# Shaping a nanobody against a LUD domain protein

A glutamate on one helix of the target meets three side chains of the starting binder at once: a phenylalanine, a leucine and, through a salt bridge, an arginine. The target is a LUD domain-containing protein from Geminicoccaceae, possibly just one domain of it, and the binder is a nanobody of 117 residues.

Target sequence: MKQDDTSRETILRRIREQIGRSPDEDARARERVHAHLASLEPNIVPARGQGDDEHRQRVFTERAQSVQAEVQRVRSWGDIPPAVSAWLRLHNLPQKLVMAPDARLGEAGWNSQPLLRVRSGAAEDEDVNGLTIAESGVAETGTLCLASAPERPTLLAWLPENSIIALPSSRIVPAYEDALRLYSEEHESPPRSINFITGPSRTGDIGQKLELGAHGPRRLLILIIDEA

Starting nanobody: EVQLVESGGGLVQPGGSLRLSCAASGGTSRHNMMGWFRQAPGKEREFVAAIFLGSGVAAYADSVKGRFTISADNSKNTAYLQMNSLKPEDTAVYYCAKLSAGGQLDWGQGTLVTVSS

Computed backbone of the complex, before any changes:
Amino acid sequence: MKQDDTSRETILRRIREQIGRSPDEDARARERVHAHLASLEPNIVPARGQGDDEHRQRVFTERAQSVQAEVQRVRSWGDIPPAVSAWLRLHNLPQKLVMAPDARLGEAGWNSQPLLRVRSGAAEDEDVNGLTIAESGVAETGTLCLASAPERPTLLAWLPENSIIALPSSRIVPAYEDALRLYSEEHESPPRSINFITGPSRTGDIGQKLELGAHGPRRLLILIIDEA
Amino acid sequence: EVQLVESGGGLVQPGGSLRLSCAASGGTSRHNMMGWFRQAPGKEREFVAAIFLGSGVAAYADSVKGRFTISADNSKNTAYLQMNSLKPEDTAVYYCAKLSAGGQLDWGQGTLVTVSS
């Protein structure tokens, strides 16, 4: 089936409409859409970048749990080691962990968990439990935004079957665009990689074939840190 | 202001492919970032993919990873979305977006993609 002429005419019409549309008409249209959405959905975050922090955190938690992530809150970075050890025991997982070489994790007090074997560095194929820190969290979908940094190798969230992601509660934003904007405002250059993770992934894959550049962890624990 | 013109939408059967284009003119932005969002009837707008034009670094929503590829031609200030293995659930109006100076995200008018037999 050939749709080139129809598609071309549609494209050309949209270009002409785009060029001829005044900025005032676009602004009014956007305002009407925003007002309509605000009037119809009482649980919608009232404005991008605004809203009660506790509300955003609750929405994030509910959304993340709805897509099979486990969510725990901890008071401080120092509460991460016991939370990790307990979670691994709960799931009968090895007491071994590869974590990001980020000072916030390194200074959390891992000696309090003497049976837990902790290594800092990039994930390797044999690592089954990984720990890193998210750049931000997206409340509307329960999604983690992971931007690469020297201190946070990208594959830590991705390669291990069991992924633990620390997320400061202050880094939870309403929408994907807010996460991207926040990164752009705080960093002078793009990251080497940026990834979004929404819940754990399952094996068994897409249909008949394994086009799996998009594998996520099989288990996901999100540790929201209140005092970070 | 930034002007964004999407193209490439249309009707396709399940399993088919489409390539969307978005040409941007005017405006400036940090990191020179463009992206695609989509909105199905009766649903909220959702993120699809974004790309930093200069570096080519891309991010994807989980629902499209492995099927969609975002790319860019920085010299033309243009982003592309190659959509493969399309499903009825991909039916939506696809909006191009660009991060403008001051942090505002500017939007195109949208191009309709319909995946149906």

That glutamate is Glu177. Its helix continues through Leu180, Arg181 and Ser184 into a loop, His187 to Ser193, followed by a strand bearing Ile194 and Phe196. Numbering is sequential along each chain, not by an antibody scheme.

All structures here, and all verdicts on whether binding rises, falls or holds, come from computation rather than measurement. Each trial is compared with the parent sequence, the best design up to that point.

## Trial 1: p.Arg30Leu

Binder Arg30, in CDR1, only grazes target Ser184. What happens if it becomes leucine?

Result: The replacement is predicted to be strongly deleterious and is dropped. The model cannot place the variant reliably. A long, polar side chain may matter here, though so faint a contact hardly explains the loss.

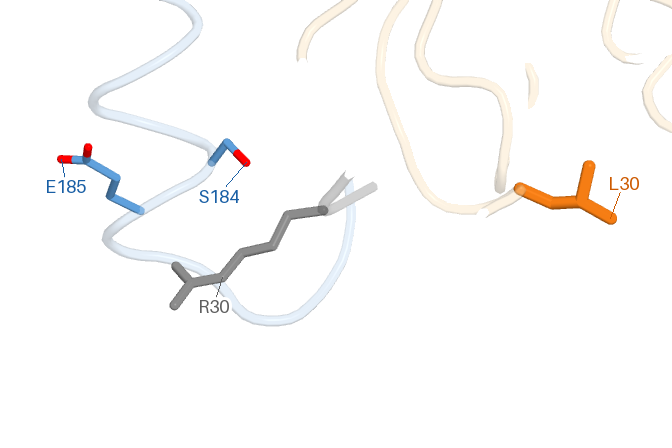
The p.Arg30Leu replacement near Ser184 and Glu185, with the old side chain gray, the new one orange and target residues blue. Each close-up shows one of several predicted models, with close polar atoms joined by dashes; only those that persist from model to model count as bonds in the text.

## Trial 2: p.Leu105Lys

In CDR3, binder Leu105 rests against target Glu177. How does a positively charged lysine fare there?

Result: Predicted binding is weaker, so leucine stays. No dependable pose emerges. Opposite charges might seem a natural match, but binder Arg45 already pairs with Glu177, and lysine probably sacrifices useful packing.

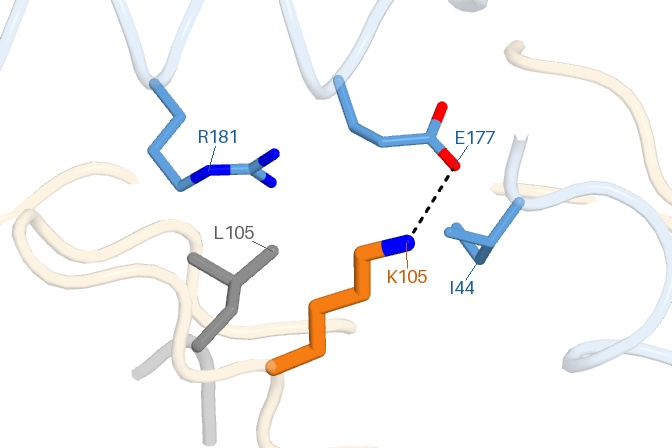
The p.Leu105Lys replacement with target Ile44, Glu177 and Arg181.

## Trial 3: p.His31Met

Binder His31, in CDR1, lies against target Ser184, Ser189 and Pro190. What does methionine do where the helix gives way to the loop?

Result: Computed binding goes up sharply, and the variant becomes the parent sequence. In a shifted pose, Met31 keeps those contacts and adds target Tyr183, His187 and Glu188. Its flexible, nonpolar chain likely follows this bend better than a rigid ring can.

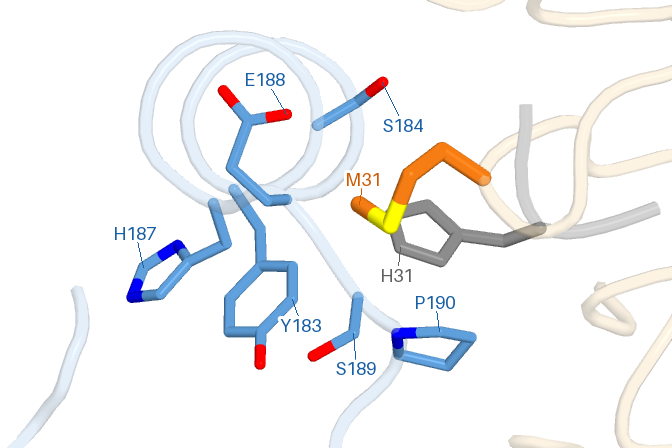
The p.His31Met replacement with target Tyr183, Ser184 and His187 through Pro190.

## Trial 4: p.Leu99Gln

Binder Leu99, in CDR3, packs against target Leu180 and Arg181. Does a polar glutamine suit this spot?

Result: The variant is much less likely to bind, by the model, and is discarded. Gln99 forms a hydrogen bond to target Ser184. As the pose moves, binder Arg30 gains bonds to the backbone of target Ser184 and His187, while binder Gly103 loses its bond to target Arg181. The new polar contacts apparently cannot make up for the lost nonpolar packing.

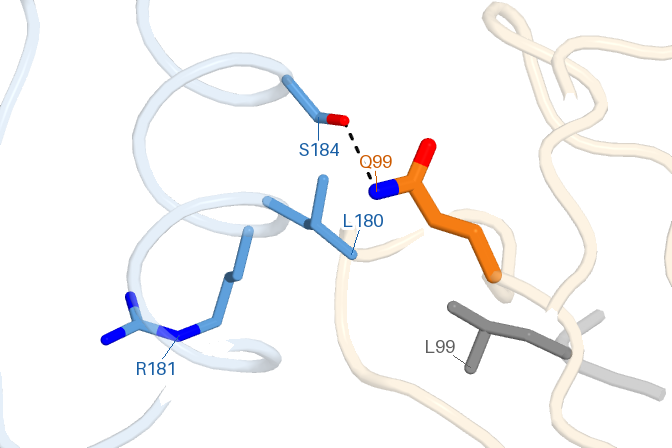
The p.Leu99Gln replacement with target Leu180, Arg181 and Ser184.

## Trial 5: p.Met31Lys

Binder Met31 nestles against target Tyr183, Ser184 and the loop from His187 to Pro190. What follows from lysine, similarly flexible but charged?

Result: Predicted binding is far weaker, and methionine is retained. The pose changes, leaving Lys31 just brushing target Glu188. A charged tip is costly to shield from water, which may keep it out of the niche that methionine fills.

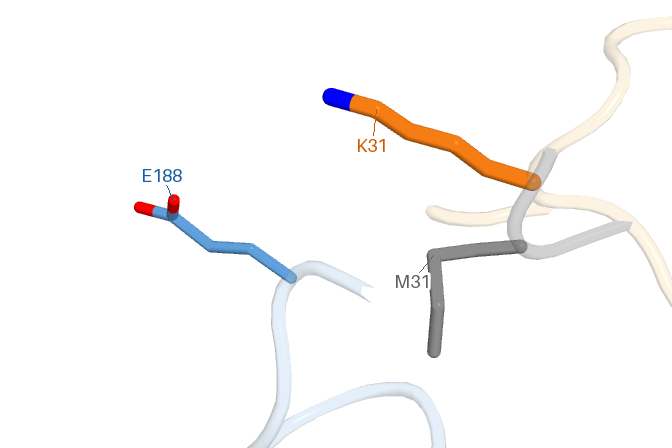
The p.Met31Lys replacement beside target Glu188.

## Trial 6: p.Ala58Thr

Binder Ala58, in CDR2, makes glancing contact with target Ile194. What is the effect of the larger, branched threonine?

Result: Computed binding goes down, so alanine stays. Thr58 touches Ile194 just as lightly, but the binder repositions. Its Asp62 and Lys65 lose hydrogen bonds to the backbone of target Thr198 and Phe196, while its Leu11 and Pro41 gain contacts near the target's N terminus. The cost may lie in those lost bonds, since the local contact explains nothing.

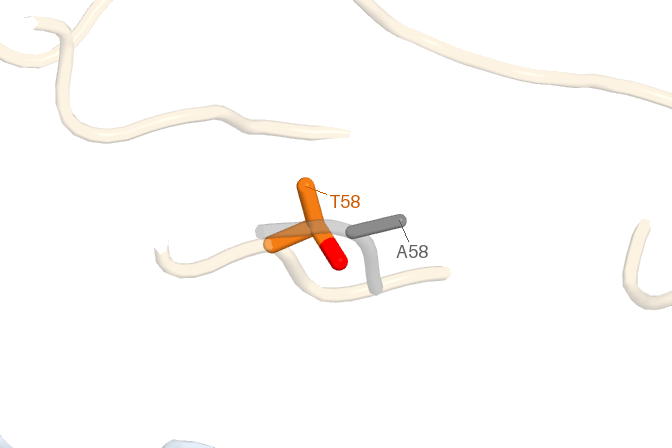
The p.Ala58Thr replacement, with no target residue near enough to draw.

## Trial 7: p.Leu105Tyr

Binder Leu105 still leans on target Glu177. How does an aromatic ring with a hydroxyl compare?

Result: This replacement is predicted to be beneficial and joins the parent sequence. With the pose adjusted, Tyr105 packs against target Glu177 and Arg181 and hydrogen-bonds to the backbone of Glu177. Both charged residues have nonpolar stems, which a broad ring can plausibly cover.

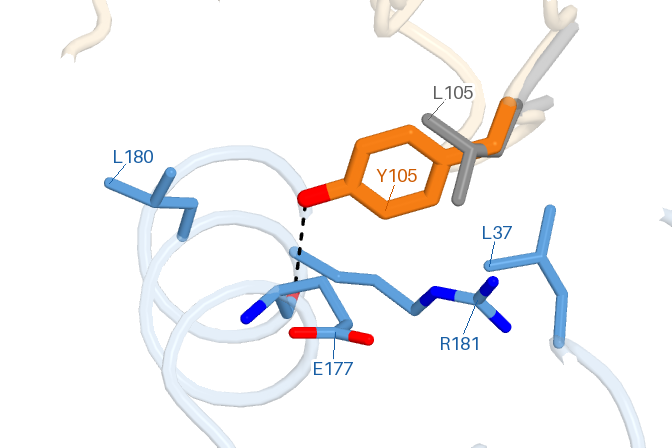
The p.Leu105Tyr replacement with target Leu37, Glu177, Leu180 and Arg181.

## Trial 8: p.Gly103Leu

Binder Gly103, in CDR3, hydrogen-bonds through its backbone to target Arg181. What does adding a leucine side chain do?

Result: The change is predicted to be neutral and is not kept. Leu103 preserves the bond and packs on target Arg181, Ser184 and Glu185. In the altered pose, binder Arg30 engages the target, but binder Phe52 leaves target Tyr183 and binder Leu99 leaves target Leu180. Gains and losses may simply cancel.

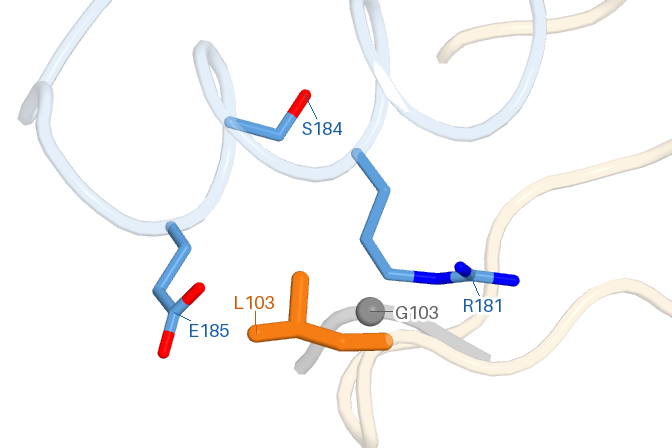
The p.Gly103Leu replacement with target Arg181, Ser184 and Glu185.

## Trial 9: p.Tyr105Glu

Binder Tyr105 covers target Glu177 and Arg181 and bonds to the former's backbone. How does a negative charge fare between them?

Result: Computed binding falls steeply, and tyrosine remains. In a shifted pose, Glu105 forms a salt bridge with Arg181 but sits near the like charge of Glu177, and the backbone bond is gone. Together with the lysine trial, this suggests that uncharged bulk suits the position better than either charge.

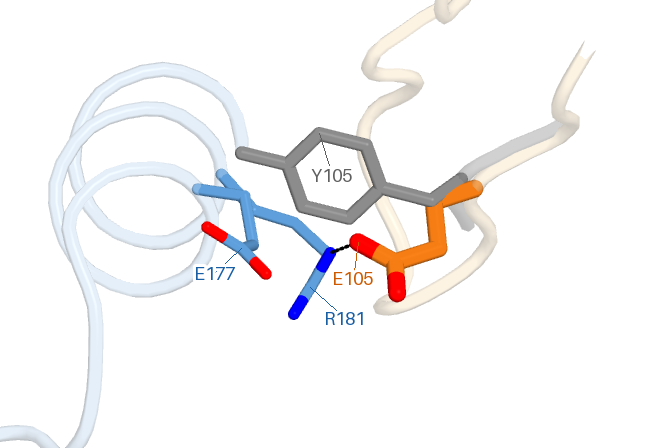
The p.Tyr105Glu replacement with target Glu177 and Arg181.

## Trial 10: p.Val57Asp

Binder Val57, in CDR2, packs against target Arg192 and Ser193. What happens with aspartate beside that arginine?

Result: The replacement is predicted to be highly deleterious and is set aside. The model finds no trustworthy arrangement for the complex. Valine probably supplies close nonpolar packing that a short, water-seeking carboxylate cannot.

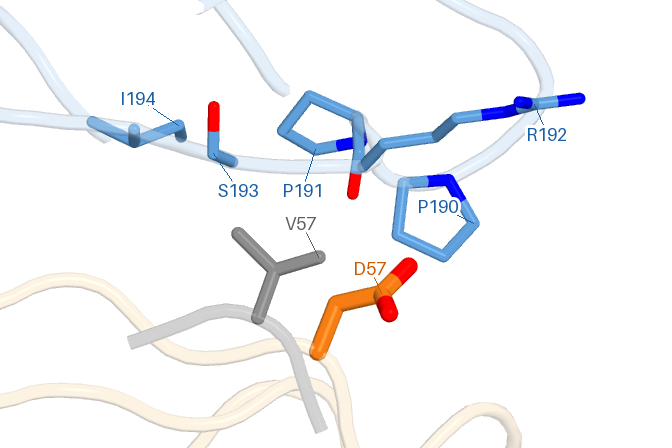
The p.Val57Asp replacement with target Pro190 through Ile194.

## Trial 11: p.Ser100His

Binder Ser100, in CDR3, skims target Ser184. Does the larger histidine make a difference?

Result: Predicted binding is about the same, and serine stays. His100 has no consistent target contact, so it probably contributes little directly. The pose shifts, and binder Arg30 bonds to the backbone of target Ser184 and His187, while binder Met31, Phe52 and Asp62 each give up a contact.

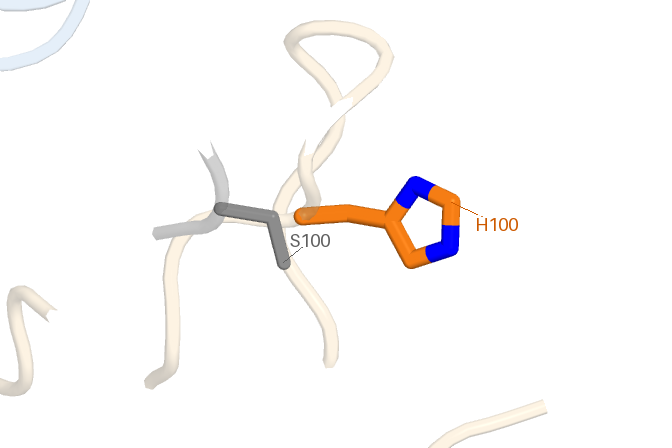
The p.Ser100His replacement, with no target residue within drawing range.

## Trial 12: p.Phe52Met + p.Leu99Ile + p.Tyr105Asn

Binder Phe52, in CDR2, packs on target Tyr183, Pro190 and Pro191. Binder Leu99 now touches target Leu180 and Ser184, and binder Tyr105 spans target Glu177 and Arg181. What do methionine, isoleucine and asparagine do in their respective places?

Result: By the model, this variant is far less likely to bind, and no replacement is kept. Met52 adds target Ile194, Ile99 meets Glu177, Leu180 and Arg181, and Asn105 only hydrogen-bonds to Arg181. The pose moves, costing binder Asp62 and Gly103 their hydrogen bonds despite some new packing elsewhere. Losing two aromatic rings may hurt, but no single replacement can be blamed.

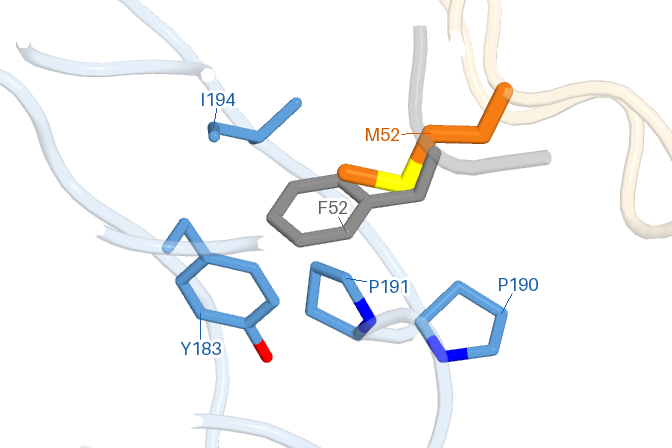
The p.Phe52Met replacement with target Tyr183, Pro190, Pro191 and Ile194.

## Trial 13: p.Arg30Lys + p.Met33Leu + p.Tyr105Trp

In the binder's CDR1, Arg30 has no stable target contact in this parent sequence, and Met33 packs on target Leu180. Binder Tyr105 lies across target Glu177 and Arg181. How do lysine, leucine and tryptophan fare in these three places?

Result: Predicted binding is stronger, and all three pass into the parent sequence. Lys30 hydrogen-bonds to the backbone of target Ser184 and His187, and Leu33 keeps the Leu180 contact. Trp105 retains the backbone bond to Glu177 and packs on Glu177 and Leu180. Binder Phe52, Asp62 and Leu99 each lose a contact as the pose shifts. Lysine may cap the end of the helix while tryptophan covers its side, but the credit cannot be divided.

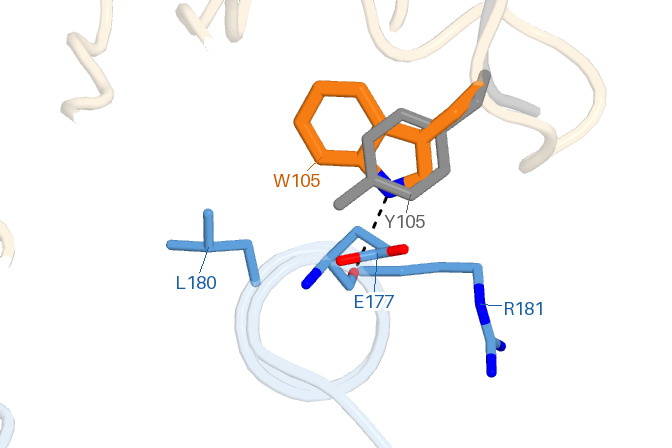
The p.Tyr105Trp replacement with target Glu177, Leu180 and Arg181.

## Trial 14: p.Gly103Arg

Binder Gly103 now makes only faint contact with target Arg181. What does a long, positive arginine bring?

Result: The replacement is predicted to be neutral, so glycine stays. Arg103 packs against target Glu185, while the changed pose separates binder Met31 from target Glu188. As with leucine, the position seems to tolerate bulk without profiting from it.

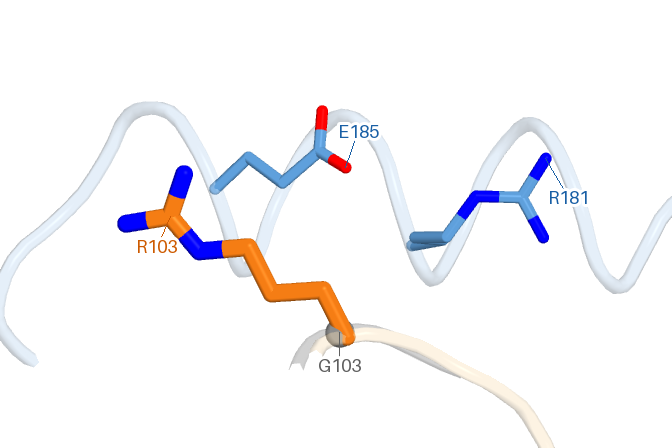
The p.Gly103Arg replacement with target Arg181 and Glu185.

## The resulting design

The best design comes from trial 13 and carries p.Arg30Lys + p.His31Met + p.Met33Leu + p.Leu105Trp. Its predicted binding is much stronger than the starting nanobody's, and its interface is modelled with confidence.

Final nanobody: EVQLVESGGGLVQPGGSLRLSCAASGGTSKMNLMGWFRQAPGKEREFVAAIFLGSGVAAYADSVKGRFTISADNSKNTAYLQMNSLKPEDTAVYYCAKLSAGGQWDWGQGTLVTVSS

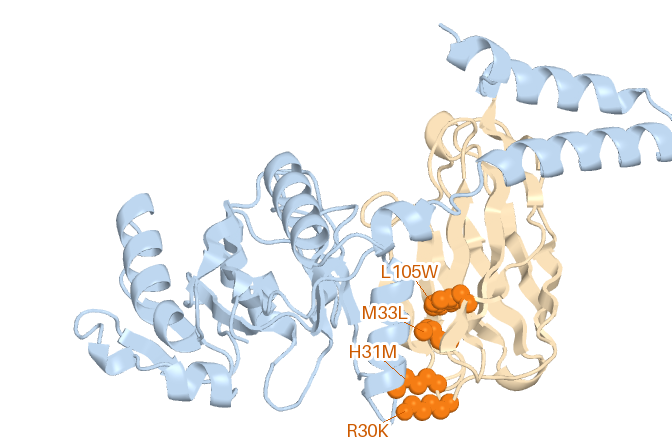
The whole final complex, with the target pale blue, the binder pale orange and side chains that differ from the start as orange spheres.

## What the target wants

The predictions favor uncharged packing, even against charged target residues. Binder position 31 does best with methionine, filling the bend from target Tyr183 to Pro190. Position 105 favors a large aromatic that covers target Glu177 and bonds to its backbone. Nonpolar side chains suit binder positions 33 and 99, against the helix, and 52 and 57, against the loop, though 33 and 52 were never changed alone. Position 30 appears to want a long, basic residue, while 100 and 103 tolerate larger side chains without gain.

Further modelled support comes from binder residues that were never varied. Phe37 and Arg45 meet target Glu177, Phe47 and Ala59 pack on target Phe196, and Asp62 and Lys65 bond to the target's backbone.

The predictions argue against charge at binder position 105, lysine at 31, aspartate at 57, glutamine at 99, leucine at 30 and threonine at 58. On this surface, they do not favor giving up close packing for a new salt bridge or hydrogen bond.